Biochemist: The target is the PduH protein from Mycobacteriaceae: MSRDKGPTRPVIVVASVAAGPIEDAVLAGIEEEGVPFVVDRDVDRAEGADAAALARVAALRSPLGVGVGIDAAQGICVQPEKVADPMADLMSPPGAGAETARVLGHDAARICVGLPLKGAGRRGT

The starting design is a 65-residue minibinder: SWKERLFNRILIGLEFSERKFGLTFPPVTRPWYPISDEELIRMIRHAQSKLLDALLEEHRRARGQ

Predicted starting complex, target first:
Amino acid sequence: MSRDKGPTRPVIVVASVAAGPIEDAVLAGIEEEGVPFVVDRDVDRAEGADAAALARVAALRSPLGVGVGIDAAQGICVQPEKVADPMADLMSPPGAGAETARVLGHDAARICVGLPLKGAGRRGT
Amino acid sequence: SWKERLFNRILIGLEFSERKFGLTFPPVTRPWYPISDEELIRMIRHAQSKLLDALLEEHRRARGQ
Repeated sequence: MSRDKGPTRPVIVVASVAAGPIEDAVLAGIEEEGVPFVVDRDVDRAEGADAAALARVAALRSPLGVGVGIDAAQGICVQPEKVADPMADLMSPPGAGAETARVLGHDAARICVGLPLKGAGRRGT
Repeated sequence: SWKERLFNRILIGLEFSERKFGLTFPPVTRPWYPISDEELIRMIRHAQSKLLDALLEEHRRARGQ
């Protein structure tokens, strides 16, 4: 209990294995929406965890119920706690680039506040 | 403050979701005093849950399901 590691403040948890341009872009997207976040580097305890697994753990620890996983291959997953299966529109494979990463950051924050998603919302407009 | 900014963005999100997705939310009284972290989290989780259900339904409809 004393080290349950979940933040008590309303933040998105970003479980990211290493700093870099992809992480920077994700964080920029979240910051541009004005939603607080924390970066968690203690994510390597599960050997070989991919972005979806990292995001799931982060979502469970986030008081806002949203986790972001950025794995060693620089894949990205945005995971709402309430959604059991990862959503393809909230994932990026390795190598997708910083612009895609930034959109995923925006969408992590938009899920928290009830705004339409930039990536998933492109259908129809 | 960050709490006030976040609260205002939640209100915008609730209003937008109601218009776009036809969702209905309980009335939200705008406090003139600081809200607690726990109360803010509760509002967010409530709005988030309903938004996600609507988004998943919209996604399934758009795929012809």

Structural biologist: Every structure and outcome we discuss is a computed prediction, with no measurement behind it.

Biochemist: The first mutation is Ile10Phe, in binder helix 1, where isoleucine only grazes the target's Val113. What happens?

Structural biologist: It is expected to enhance affinity, and this variant becomes the baseline. Phenylalanine also just grazes Val113, so the local contacts don't explain the gain. Elsewhere, binder Arg5 gains a salt bridge to target Glu31, while binder Ile44 loses contact with target Cys112.

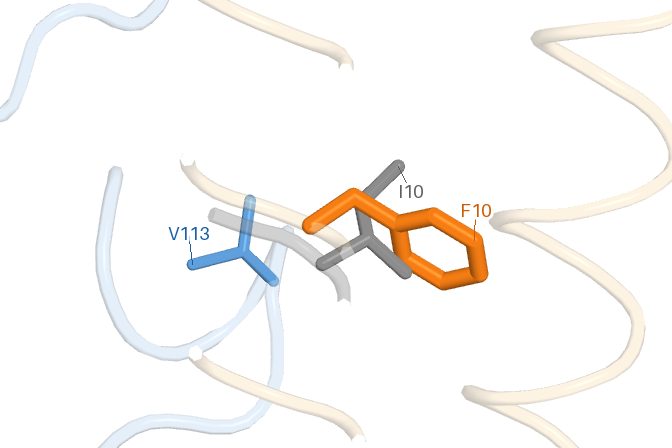
Ile10Phe beside target Val113, with the old side chain gray, the new one orange and the target's residues blue. Throughout, dashed lines are the polar contacts of just the one model drawn; the text counts only contacts that most of the models share.

Biochemist: In binder helix 2, Asp37 rests against Pro10 in a target loop. What does Asp37Phe do?

Structural biologist: A large reduction in affinity is expected, so aspartate stays. The binder cannot be placed reliably, leaving no contacts to interpret. Perhaps a bulky ring is a poor substitute for a short, charged side chain here.

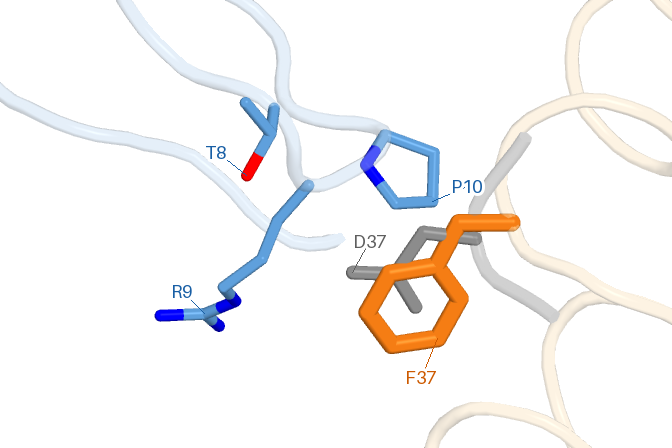
Asp37Phe with target Thr8, Arg9 and Pro10.

Biochemist: And Asp37Gly, which removes the side chain touching target Pro10?

Structural biologist: That is expected to reduce affinity, and we keep the baseline. Glycine loses the Pro10 contact and merely brushes target Thr8. Its flexibility may also loosen the helix.

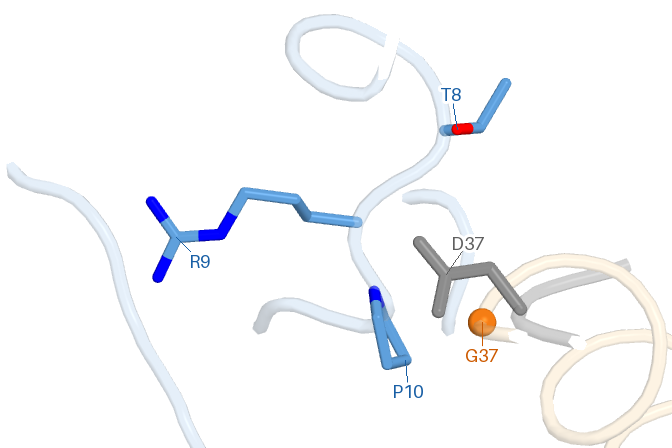
Asp37Gly with target Thr8, Arg9 and Pro10.

Biochemist: Phe16, in binder helix 1, lies against the target's loop residues Leu115 and Pro116. How does Phe16Tyr fare?

Structural biologist: Predicted affinity is enhanced, so tyrosine carries forward. The ring keeps both partners, and its hydroxyl has no evident one. The benefit may arise elsewhere: binder Ser49 gains a hydrogen bond and Asp53 a salt bridge, both to target Lys82, although binder Arg63 loses its salt bridge to target Asp89.

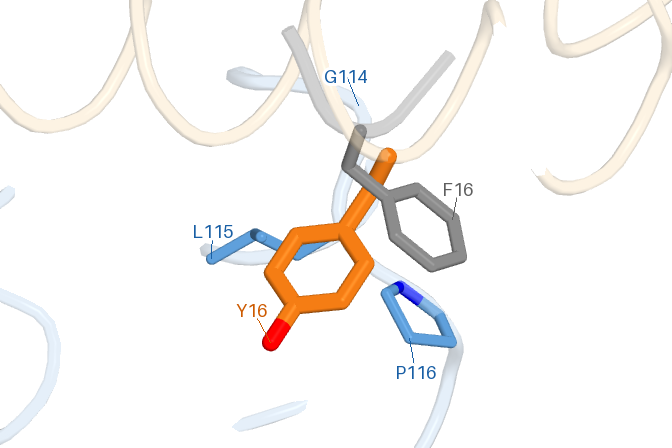
Phe16Tyr alongside target Gly114, Leu115 and Pro116.

Biochemist: What about Ile44Pro, in binder helix 2, where isoleucine contacts target Leu64?

Structural biologist: It is expected to reduce affinity sharply and is set aside. No dependable binding arrangement emerges. Proline lacks the backbone hydrogen that a helix uses for bonding, so it probably distorts helix 2 while removing a well-fitted hydrophobic side chain.

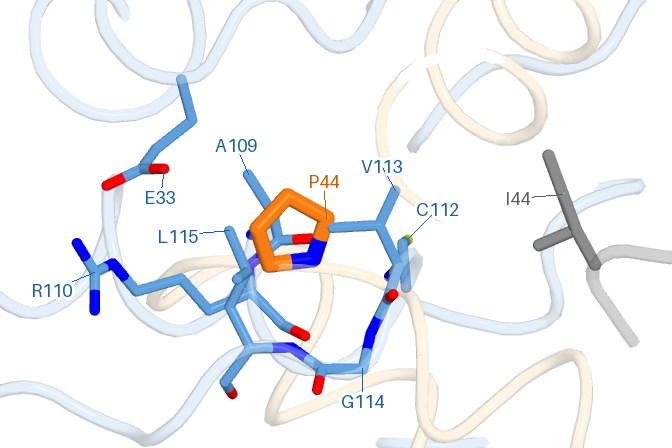
Ile44Pro laid onto the baseline's pose, near target residues including Glu33, Arg110, Cys112 and Val113.

Biochemist: Farther along that helix, His59 scarcely reaches the target's Met87 and Asp89. What comes of His59Arg?

Structural biologist: This one is expected to enhance affinity and joins the baseline. Arginine lies against Met87 and forms a salt bridge with Asp89. Its length and positive charge likely suit this acidic spot on the loop, though binder Leu56 loses contact with target Val83.

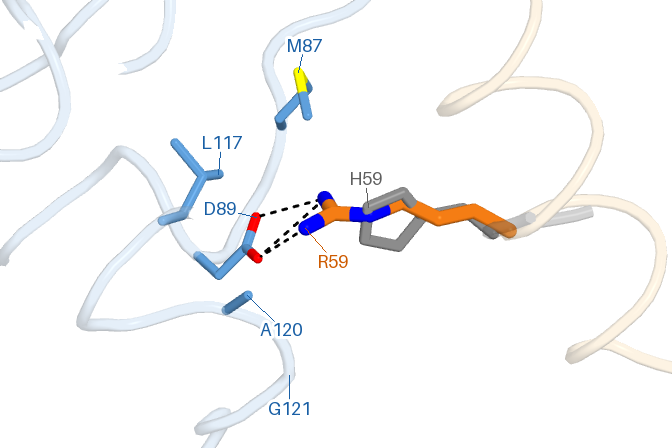
His59Arg with nearby target residues, including Met87 and Asp89.

Biochemist: Asp53, also in binder helix 2, has that salt bridge to target Lys82. What is the prediction for Asp53Asn?

Structural biologist: Affinity is expected to fall steeply, so we retain aspartate. Asparagine has no stable contact with the target. Since it is similar in size but neutral, the lost charge pairing is the likely cause, although contacts also shift elsewhere along both helices.

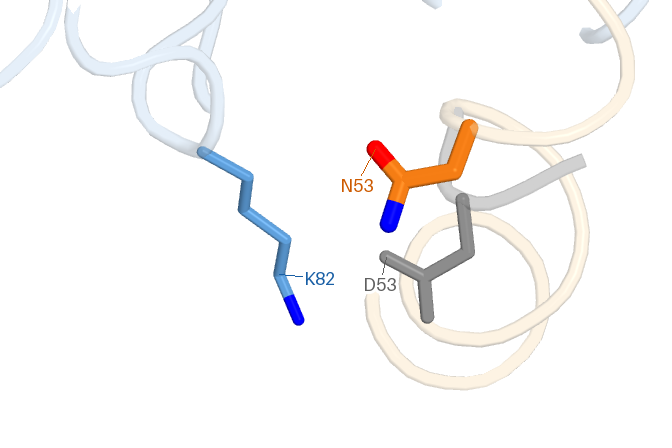
Asp53Asn beside target Lys82.

Biochemist: Back in binder helix 1, Ile12 sits against target Leu115. How does Ile12Ala compare?

Structural biologist: Enhanced affinity is predicted, making this the baseline. Alanine hardly reaches Leu115, while binder Ile44 regains target Cys112. A smaller side chain may let the helices settle better, and alanine favors helical structure, but the contacts alone don't establish why.

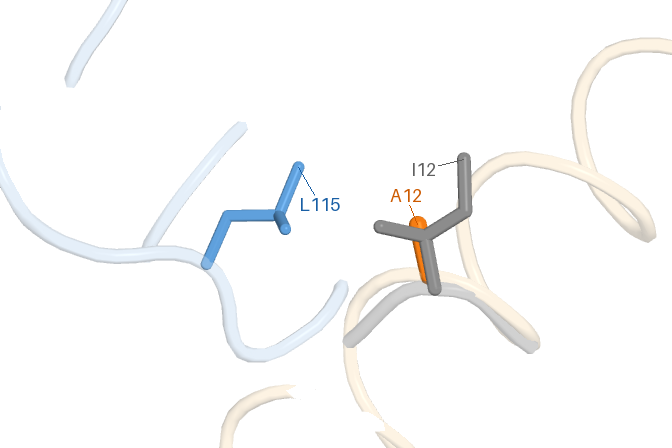
Ile12Ala next to target Leu115.

Biochemist: With binder Ile44 now touching both Leu64 and Cys112 on the target, what does Ile44Tyr give?

Structural biologist: It is expected to reduce affinity greatly, and isoleucine remains. The modelled complex is too uncertain to read contacts from. The space between those target residues may be too tight for an aromatic ring.

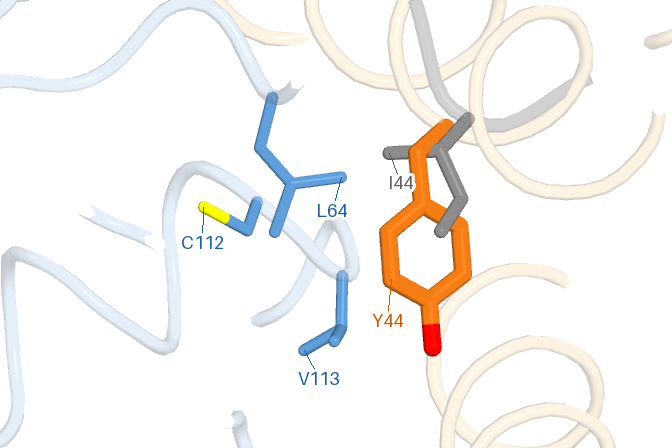
Ile44Tyr with target Leu64, Cys112 and Val113.

Biochemist: How about Asp37Leu, at the binder position resting on target Pro10?

Structural biologist: Reduced affinity is expected, so the baseline stands. Leucine still contacts Pro10, which suggests that contact is not enough. With phenylalanine and glycine also faring worse, aspartate's charge or polarity may matter, perhaps by stabilizing the beginning of helix 2.

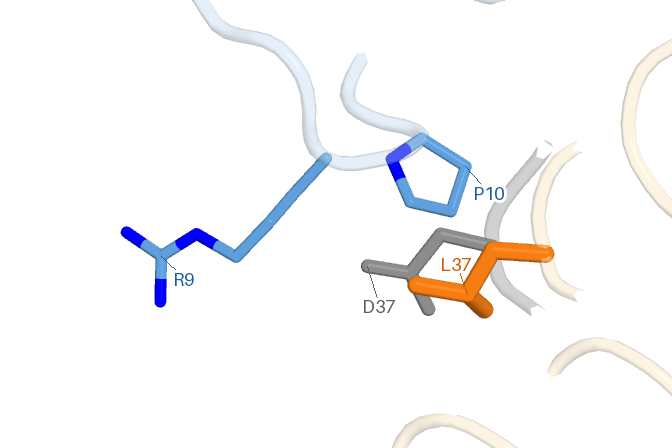
Asp37Leu beside target Arg9 and Pro10.

Biochemist: The binder's Arg9, in helix 1, forms a salt bridge with target Glu33 and a hydrogen bond to its backbone. It also touches target Val113 and sits near the like charge of target Arg110. What follows from Arg9His?

Structural biologist: The prediction is a large loss of affinity, so arginine is kept. Histidine hydrogen-bonds to Glu33's backbone and side chain and contacts target Val113 and Leu115, but the salt bridge disappears. So does the one between binder Arg5 and target Glu31. This acidic target helix seems to need positive charge opposite it.

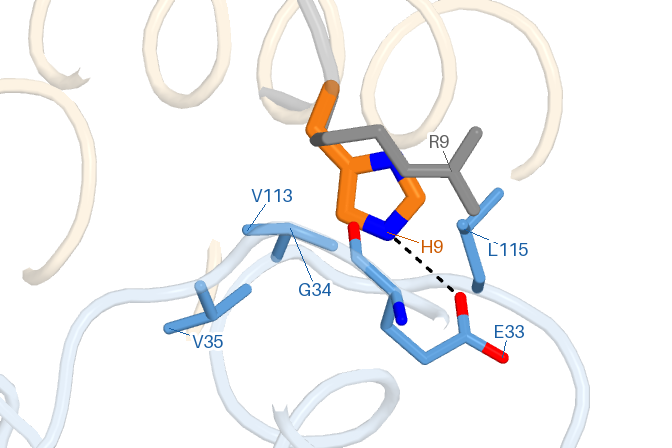
Arg9His among target residues including Glu33, Val113 and Leu115.

Biochemist: Leu51, in binder helix 2, meets target Gly114. What about Leu51Tyr?

Structural biologist: Tyrosine is expected to enhance affinity, and it enters the baseline. It spreads across target Ile111, Gly114 and Leu115 and hydrogen-bonds to the Leu115 backbone. Binder Gln48 also gains contact with target Cys112. A broad ring with a polar tip probably suits this mix of hydrophobic surface and exposed backbone.

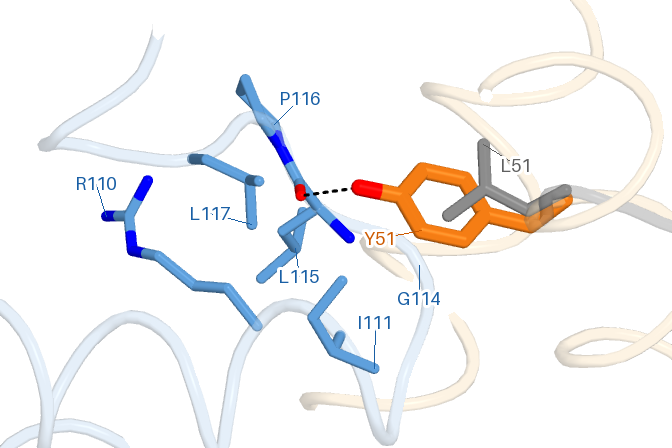
Leu51Tyr with target residues including Ile111, Gly114 and Leu115.

Biochemist: What happens with Ile44Val, where the binder's isoleucine meets target Leu64 and Cys112?

Structural biologist: Expected affinity is essentially unchanged, and the baseline keeps isoleucine. Valine preserves both contacts. Together with the proline and tyrosine variants, this suggests a site for a compact, branched hydrophobic residue.

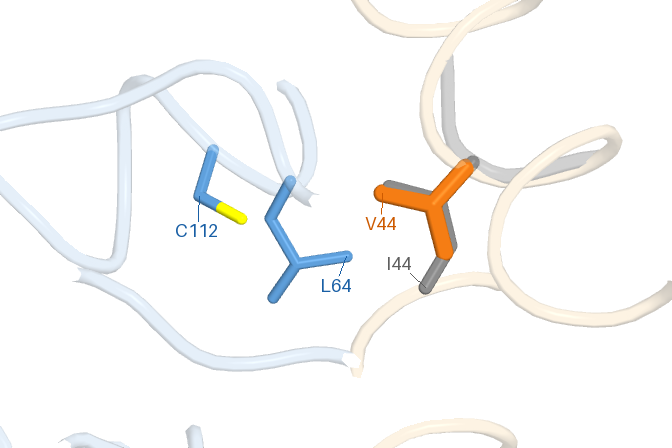
Ile44Val beside target Leu64 and Cys112.

Biochemist: Its binder neighbor Arg45 lies along target Leu64 and Gly65, hydrogen-bonds to the Pro63 backbone and forms a salt bridge with Glu81. How does Arg45Lys do?

Structural biologist: Predicted affinity holds about level, so arginine stays. Lysine gives up the backbone hydrogen bond but keeps the packing and the salt bridge. A long, positively charged side chain appears to be sufficient.

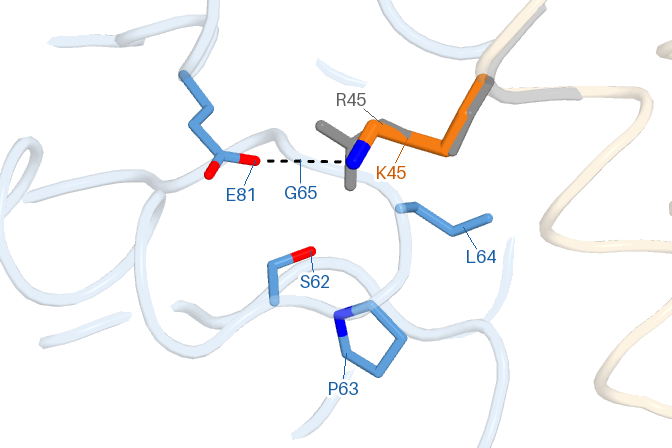
Arg45Lys with target Ser62, Pro63, Leu64, Gly65 and Glu81.

Biochemist: Arg5, in binder helix 1, pairs with the charge of target Glu31 and hydrogen-bonds to its backbone. What does Arg5Glu do?

Structural biologist: Little change in affinity is expected, and the mutation is not adopted. Glutamate leaves Glu31 and rests on target Gly34, while binder Arg9 loses its packing against target Glu33. The Glu31 salt bridge may contribute little, or the new contact may compensate.

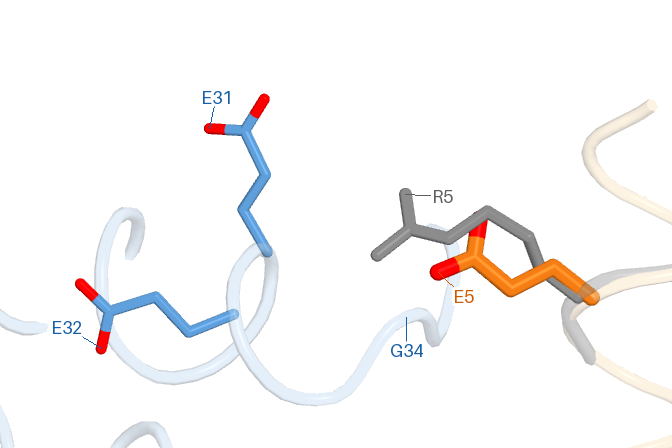
Arg5Glu near target Glu31, Glu32 and Gly34.

Biochemist: Leu55, in binder helix 2, makes only glancing contact with target Met87, Ile111 and Leu117. What about Leu55Met?

Structural biologist: It is expected to leave affinity much the same, so leucine remains. Methionine skims the same residues, apparently filling the space no better.

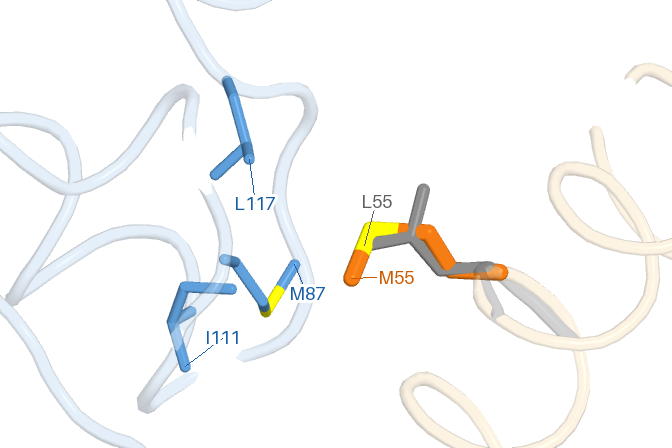
Leu55Met with target Met87, Ile111 and Leu117.

Biochemist: Which design ranks highest overall?

Structural biologist: The one carrying Ile10Phe+Ile12Ala+Phe16Tyr+Leu51Tyr+His59Arg. Together, these mutations are expected to enhance affinity greatly over the start, and the interface is predicted with confidence.

Its sequence is: SWKERLFNRFLAGLEYSERKFGLTFPPVTRPWYPISDEELIRMIRHAQSKYLDALLEERRRARGQ

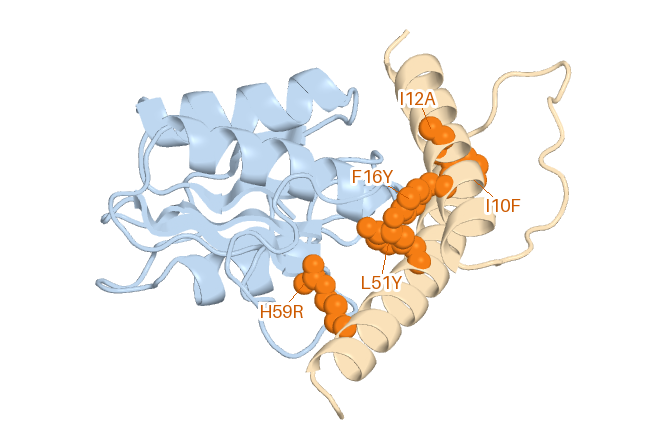
The whole final complex, with the target pale blue, the binder pale orange and the side chains that differ from the start as orange spheres.

Biochemist: So what does this target want from a binder?

Structural biologist: The predictions favor two helices presenting hydrophobic side chains sized to their sites. Binder position 44 suits isoleucine or valine against target Leu64 and Cys112, while tyrosines at 16 and 51 cover the target loop around Leu115. Phenylalanine at 10 and alanine at 12 are preferred for less clear reasons. Binder Trp2, Leu6, Ile41, Gln48, Leu52 and Leu56 also line the modelled interface, though no variant tests them.

Around that packing, they favor complementary charges: binder Arg9 facing target Glu33, binder Asp53 facing target Lys82, and binder Arg59 facing target Asp89. Either arginine or lysine serves at 45, opposite target Glu81, whereas position 5 tolerates a charge reversal. The predictions argue against proline or a bulky ring at 44, against losing the charge at 9 or 53, and against trading Asp37 for glycine or a hydrophobic residue.